The target is the alpha subunit of phenylalanine--tRNA ligase from Mycobacterium lentiflavum, or possibly one domain of it. The site is a largely helical surface where a hydrophobic patch lies among charged side chains.

Target sequence: MNLTPQESTLIGESHPEALQRMDEQSLKDLQTRLRQAREKNFSLLRRQGAARVAAEGARGAVQPANEKRGEKVEIFDEALARVSERLDAIGDTQ

The starting binder is a helical miniprotein of 94 residues: SIIDRLRAAAREVQKQDGPPWVKLQIRMIRRRVDGLIRRAQRAFASRSGRRARRALARVARVIALRRQTTAALRQPEPDPDEVARIGTETLDAM

Modelled complex:
């Protein structure tokens, strides 16, 4: 998995131990950044899967990048689930 | 019950097959719908009807957006801008 520095930082910040130390505003900010990363990677995957492929010879040129992009989307979505559960827990105690 | 009806509707939209990005979207929807239903059930247990209704409304919106995606993809000439718009709204709702 080739993560950009920004993506690596997001994943590190969303580690379960790190989430326990974050206040509500920091969790909301992290949620927004994770949603943006998920959307970026998902929209690229969607465009390639629904897109015209003739101009790029897509029969092999993009398969490894497509597979990696789907894995990134899963990683960000799983992190979002953890952040959302943390925010839900904070909301339940208020 | 409303929860039973929403679970049935969620299962119906999760049965759809499609290209890899559709399958990924359905997995993300299943994860989030399960989480939102659990949040609604906890909110009912703590007698917070407002929080329960908000969580269930998000489930209903995600289901409706999934149905819109299917309808858009079944058009004789799918509009890629419409598909993208619905996709962005779906991720925002989750």
């Amino acid at each position: 998995m080739n993560l950009t520095p920004q993506e690596s930082t997001l994943i590190g910040e969303s580690h379960p131990e790190a989430l326990q130390r974050m206040d509500e505003q920091s969790l909301k900010d992290l949620q927004t950044r994770l949603r943006q990363a998920r959307e970026k990677n998902f929209s690229l995957l969607r465009r390639q899967g629904a897109a015209r492929v003739a101009a790029e010879g897509a029969r092999g040129a993009v398969q490894p990048a497509n597979e990696k992009r789907g894995e990134k989307v899963e990683i960000f979505d799983e992190a979002l689930a953890r952040v959302s559960e943390r925010l839900d827990a904070i909301g339940d105690t208020q | 019950s409303i929860i039973d009806r929403l679970r049935a509707a969620a299962r119906e939209v999760q049965k759809q097959d499609g290209p890899p990005w559709v399958k990924l979207q359905i997995r993300m929807i299943r994860r989030r719908v399960d989480g939102l239903i659990r949040r609604a059930q906890r909110a009912f247990a703590s007698r917070s009807g407002r929080r329960a209704r908000r969580a269930l409304a998000r489930v209903a919106r995600v289901i409706a957006l999934r149905r819109q995606t299917t309808a858009a993809l079944r058009q004789p000439e799918p509009d890629p801008d419409e598909v993208a718009r619905i996709g962005t709204e779906t991720l925002d709702a989750m």

The structures here are all models, so every effect on binding is a prediction rather than a measurement.

The binder's Leu24, in helix 2, rests against the target's Phe42, Val73 and Glu74. Does L24M weaken or strengthen the grip? It greatly weakens the predicted grip. Methionine touches the same three residues, and the binder's Arg51 even gains contact with the target's Asp92, so the contacts do not explain the loss.

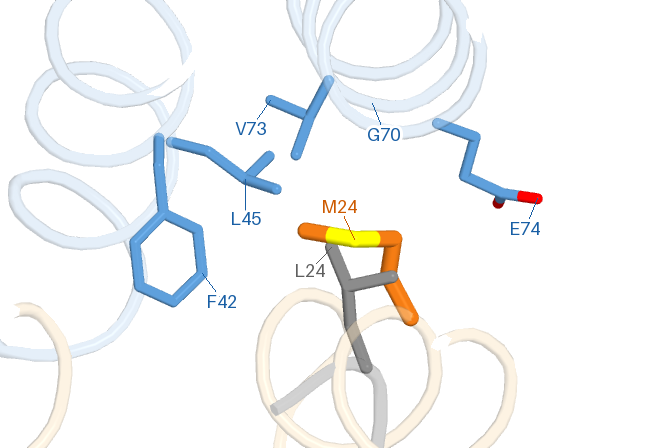
L24M near the target's Phe42, Val73 and Glu74, with the old side chain gray, the new one orange and target residues blue. In every panel, a dashed line is a polar contact in that particular model; a bond that most other predictions lack is treated as absent in the text.

The binder's own Asp92, in helix 4, has no lasting contact with the target. If we order D92Y, should we expect better or worse binding than the running best? Neither; the prediction is about the same. Tyrosine finds no partner either, and the binder's Thr88 loses its hydrogen bond to the target's Glu39 at little apparent cost.

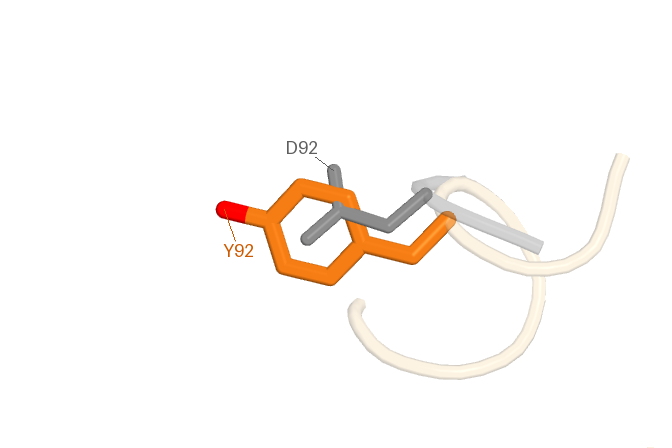
D92Y, with no target residue close enough to draw.

Arg42, in binder helix 2, forms salt bridges with the target's Glu85 and Asp92. Would R42K disrupt binding? Yes, predicted binding falls. Lysine keeps the charge but holds neither partner, probably because it lacks arginine's reach and broad hydrogen-bonding tip.

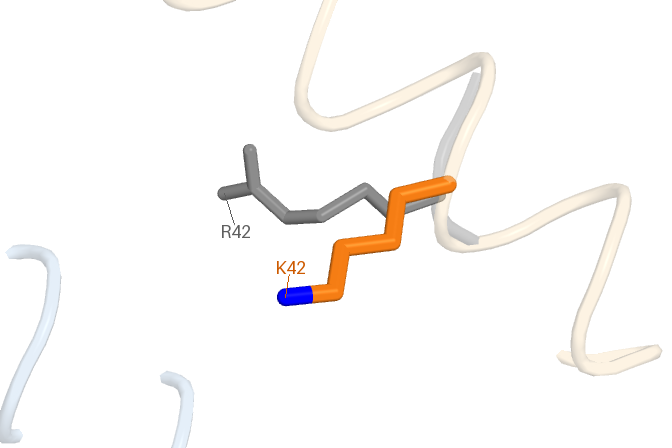
R42K, with the old binder laid onto the new pose and no target residue close enough to draw.

On the same helix, Arg31 pairs with the target's Glu74 and Asp77. Can you say whether R31K raises binding? It doesn't; it lowers it in the model. Lysine pairs with Glu74 and Glu78 instead, the pose shifts, and the binder's Met28 leaves the target's Phe42. Charge alone seems insufficient here.

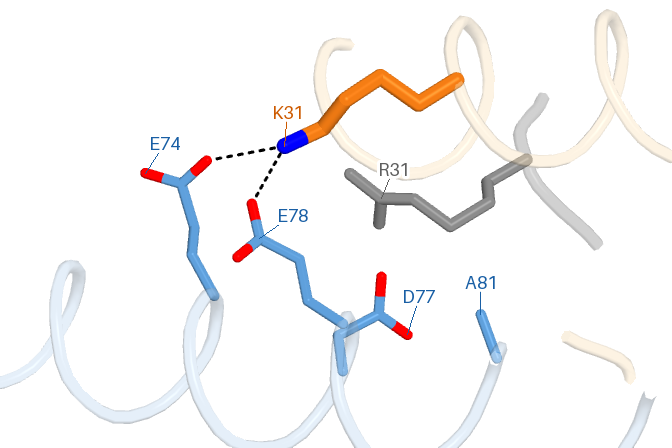
R31K with the target's Glu74, Asp77, Glu78 and Ala81.

Thr88, in binder helix 4, hydrogen-bonds to the target's Glu39. If our budget covers only improvements, does T88R qualify? It doesn't; predicted binding goes down. Arginine only grazes the target's Glu39 and Arg46. A short polar group gives way to a long positive one, which the nearby Arg46 may repel.

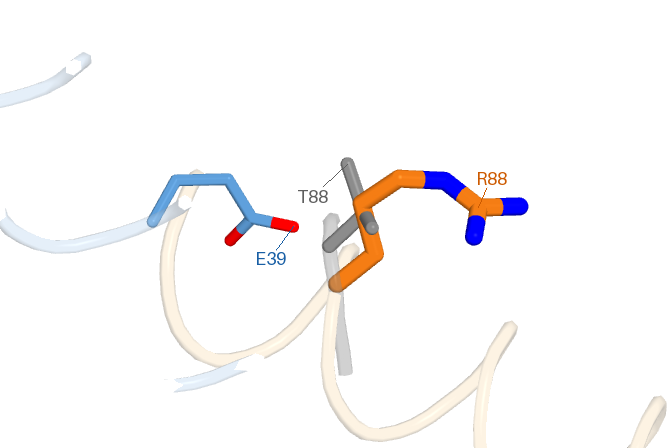
T88R beside the target's Glu39.

Return to the binder's Leu24, lying against the target's Phe42, Val73 and Glu74. Could L24Y boost affinity? Yes, the model predicts a boost, and this variant becomes the running best. Tyrosine keeps Glu74 and trades the other two for Leu45 and Gly70, while the binder's Arg31 settles against the target's Asp77 and Glu78. Glycine has no side chain, so it plausibly leaves room for a flat ring to lie along the target helix.

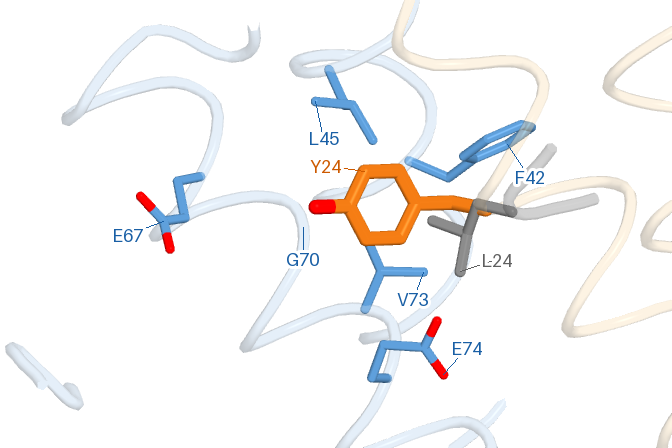
L24Y among the target's Phe42, Leu45, Glu67, Gly70, Val73 and Glu74.

With Tyr24 carried forward, consider Gln75, in a binder loop with no regular target contact. Does Q75R loosen or tighten the grip? Neither; the predicted grip is essentially unchanged. Arginine also stays clear of the target, so its charge presumably has nothing to act on.

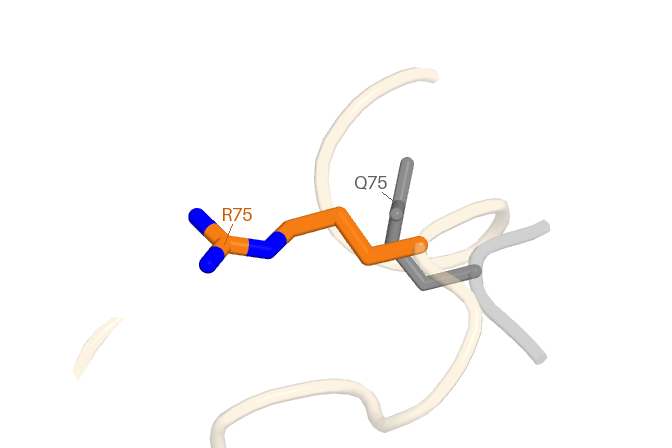
Q75R, with no target residue close enough to draw.

Pro19, in the loop before binder helix 2, also has no stable target contact. Would an order for P19I buy better or worse binding? Far worse, by prediction. The model cannot place the binder reliably. Proline restricts the backbone, and that stiffness may help position the start of the binding helix.

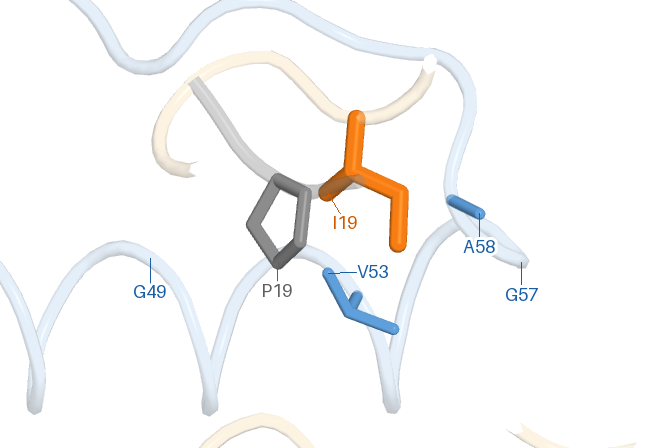
P19I with the target's Gly49, Val53, Gly57 and Ala58.

Arg39, in binder helix 2, lies against the target's Asp88 and forms a salt bridge with it. Would R39N disrupt binding? Yes, severely in the model. Asparagine merely brushes the target's Glu85, the pose moves, and the binder's Met28 loses the target's Arg38 and Phe42. A short, neutral side chain apparently cannot anchor this end of the helix.

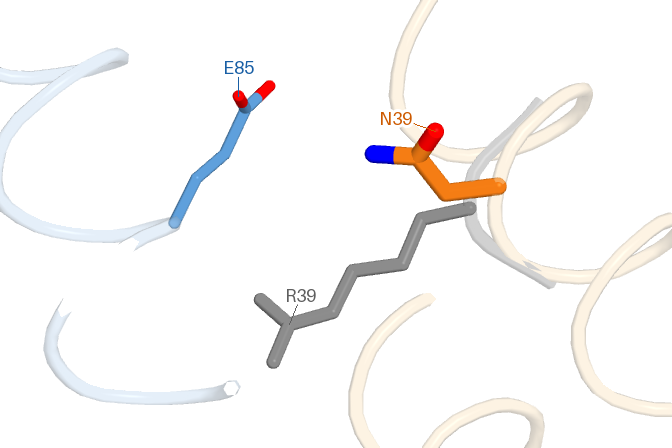
R39N near the target's Glu85, with the old binder laid onto the new pose.

Take the binder's Pro19 again, the loop residue without a steady partner. Does P19H raise binding? It doesn't; predicted binding drops sharply, and again no dependable pose emerges. A polar ring fares as poorly as hydrophobic isoleucine, which suggests that losing proline is the problem.

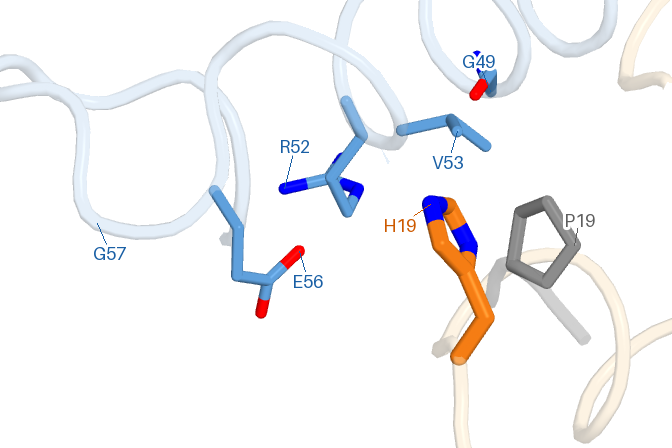
P19H with the target's Gly49, Arg52, Val53, Glu56 and Gly57.

Val83, in binder helix 4, makes no consistent contact with the target. Does V83S earn a place in a budget reserved for gains? It doesn't; predicted binding goes far down, and the binder's placement becomes uncertain. Valine may help hold the binder's helices together, a job that small, polar serine would do poorly.

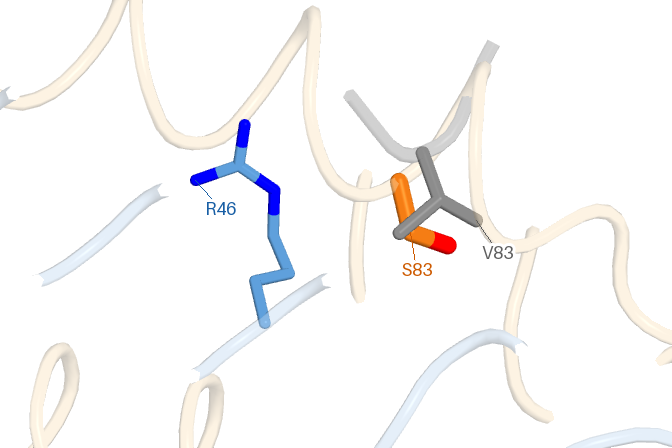
V83S near the target's Arg46, with the variant laid onto the earlier design's pose.

Asp17 shares the binder loop with Pro19 and likewise has no fixed target partner. Could D17Y boost affinity? No, it is predicted to reduce it greatly. No trustworthy pose remains, so contacts offer no explanation. Aspartate often stabilizes turns, and bulky tyrosine may upset this one.

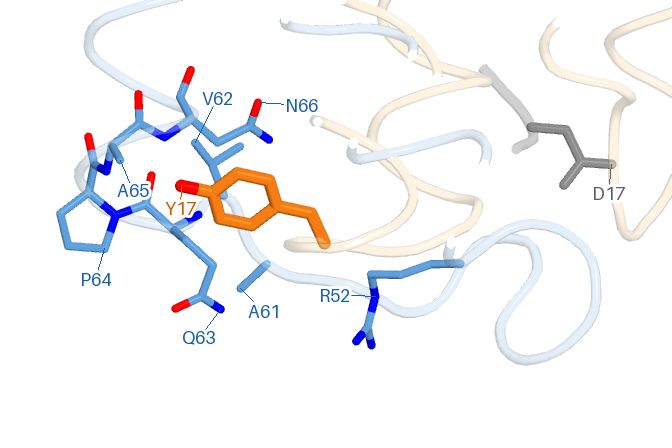
D17Y near the target's Arg52 and Ala61 through Asn66, with the variant laid onto the earlier design's pose.

Met28, in binder helix 2, nestles among the target's Arg38, Phe42, Val73 and Asp77. Does M28E weaken or strengthen the grip? It weakens the predicted grip drastically, leaving no convincing pose. Glutamate would put a negative charge against hydrophobic side chains and beside Asp77, probably paying for both burial and repulsion.

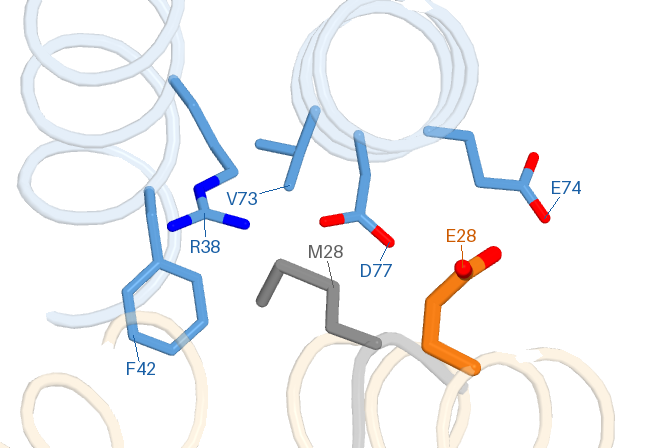
M28E among the target's Arg38, Phe42, Val73, Glu74 and Asp77.

Back at the binder's Val83, which has no steady hold on the target, would ordering V83W give us better or worse binding? Far worse, the model says, and it settles on no reliable pose. With both a smaller and a larger replacement faring badly, this position seems to need a hydrophobic side chain of about valine's size.

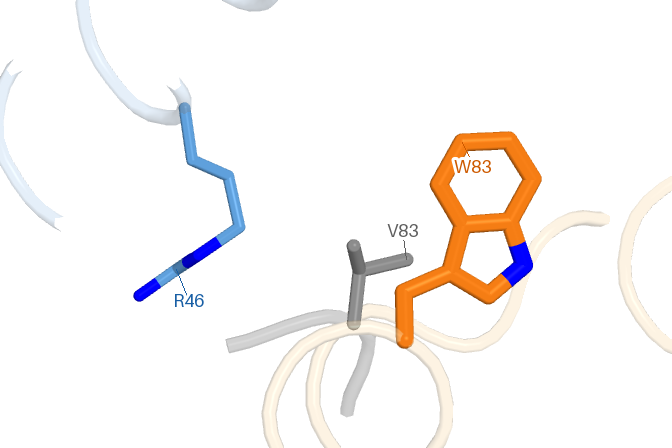
V83W near the target's Arg46.

In the running best, the binder's Arg31 forms salt bridges with the target's Glu74, Asp77 and Glu78 and also lies against Ala81. Would R31Q disrupt binding? Yes, the predicted disruption is large. Glutamine makes only glancing contact with Asp77 and Glu78, and the pose shifts. Taken with lysine, this suggests that the acidic cluster wants both the charge and the shape of arginine.

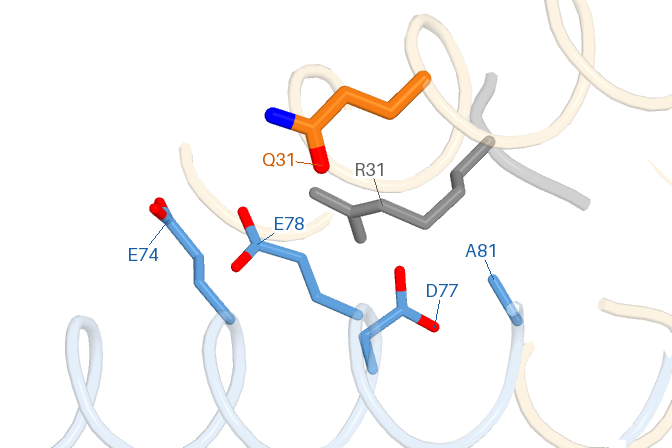
R31Q with the target's Glu74, Asp77, Glu78 and Ala81.

Leu91, in binder helix 4, sits against the target's Arg38, Glu39 and Phe42, with a backbone hydrogen bond to Arg38. Can you tell whether L91Y raises binding? It doesn't; it lowers it steeply in the model. Tyrosine keeps Glu39 and reaches the target's Arg35, hydrogen-bonding to its backbone, but gives up Arg38 and Phe42. The ring is probably too large for leucine's niche.

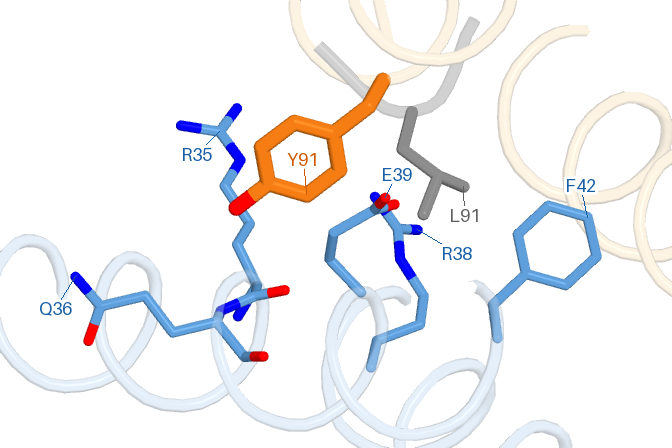
L91Y with the target's Arg35, Gln36, Arg38, Glu39 and Phe42.

Ala84, on the same binder helix, just skims the target's Arg46. If we pay only for stronger binders, does A84W qualify? It doesn't; computed binding goes down. Tryptophan presses on the target's Phe42, Leu45 and Arg46, but the pose shifts and the binder's Gln25 loses Phe42. The binder's Trp21 already covers that patch, so a second ring may crowd it.

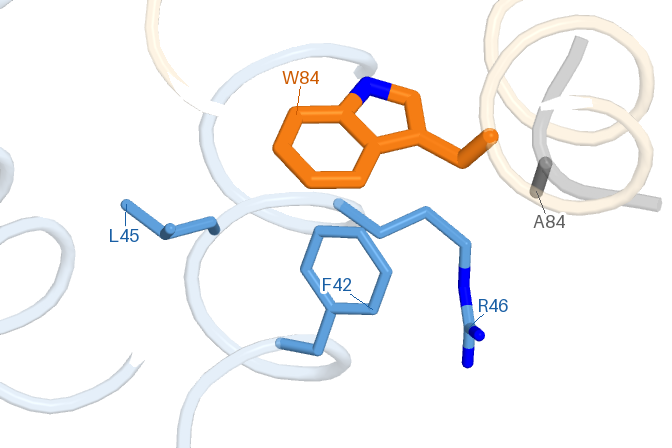
A84W with the target's Phe42, Leu45 and Arg46, the old binder laid onto the new pose.

Gly35, in binder helix 2, lightly touches the target's Glu85. Could G35E boost affinity? No, the prediction is a reduction. Glutamate only skirts the target's Ala81, Ser84 and Glu85. The binder's Lys23 and Tyr24 pick up the target's Glu67, but its Arg31 loses the salt bridge to Glu74. Added bulk and negative charge probably sit badly against this acidic face.

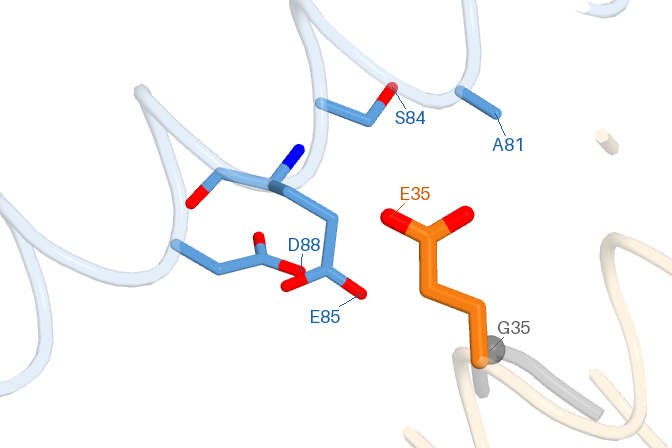
G35E with the target's Ala81, Ser84, Glu85 and Asp88.

Arg66, in binder helix 3, has no sustained target contact. Does R66L weaken or strengthen the grip? It strengthens the predicted grip and becomes the running best. Leucine stays off the target too, but the pose shifts, and the target's Asp77 now pairs with the binder's Arg32 instead of Arg31. That Arg32 bridge also appears in weaker variants, so it does not explain the gain. Leucine may instead improve the binder's internal packing.

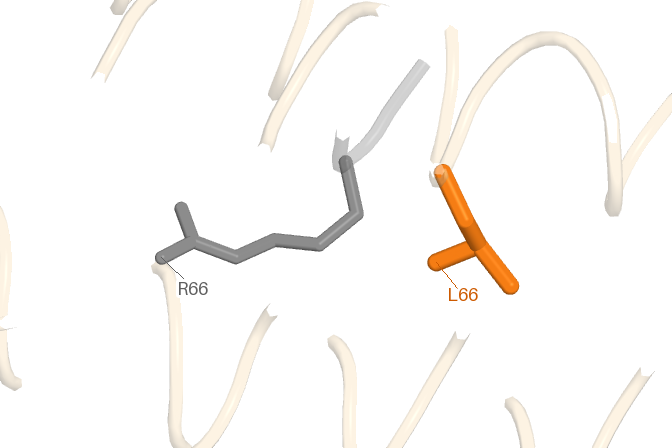
R66L, with the old binder laid onto the new pose and no target residue close enough to draw.

The best design overall carries two mutations, L24Y and R66L. It is predicted to bind far better than the start, with a confidently modeled interface.

Final sequence: SIIDRLRAAAREVQKQDGPPWVKYQIRMIRRRVDGLIRRAQRAFASRSGRRARRALARVARVIALLRQTTAALRQPEPDPDEVARIGTETLDAM

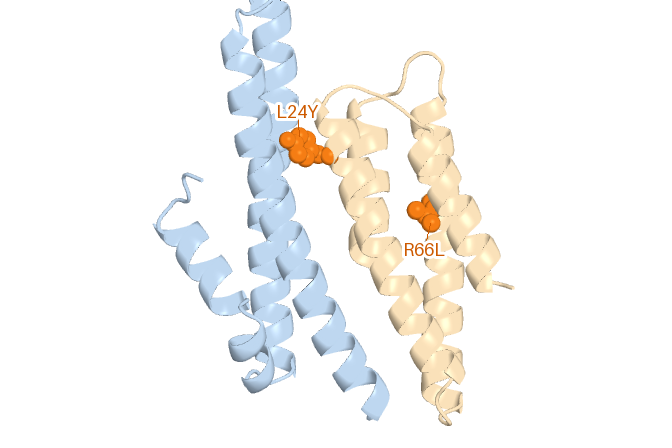
The final complex, with the target pale blue, the binder pale orange and the side chains that differ from the start as orange spheres.

So what does this target want? The predictions favor hydrophobic cover from binder helix 2: Trp21 over the target's Phe42, Leu45 and Arg46, Tyr24 across Leu45, Gly70 and Glu74, and uncharged Met28 against Val73.

They also favor arginines along the target's acidic stripe. In the final model, the binder's Arg27, Arg31, Arg32 and Arg39 pair with the target's Glu74, Asp77, Glu78 and Asp88, while Arg51, Arg54 and Arg58 from helix 3 meet its Asp88 and Asp92. The binder's own Asp92 pairs with the target's Arg35 and Arg38, though that position tolerates tyrosine in the starting design.

On the binder, the predictions argue against shortening the arginines at 31, 39 and 42, adding negative charge at 28 or 35, and enlarging Ala84, Thr88 or Leu91. They also favor keeping Asp17, Pro19 and Val83 and placing leucine at 66, positions that seem to matter without any steady contact with the target.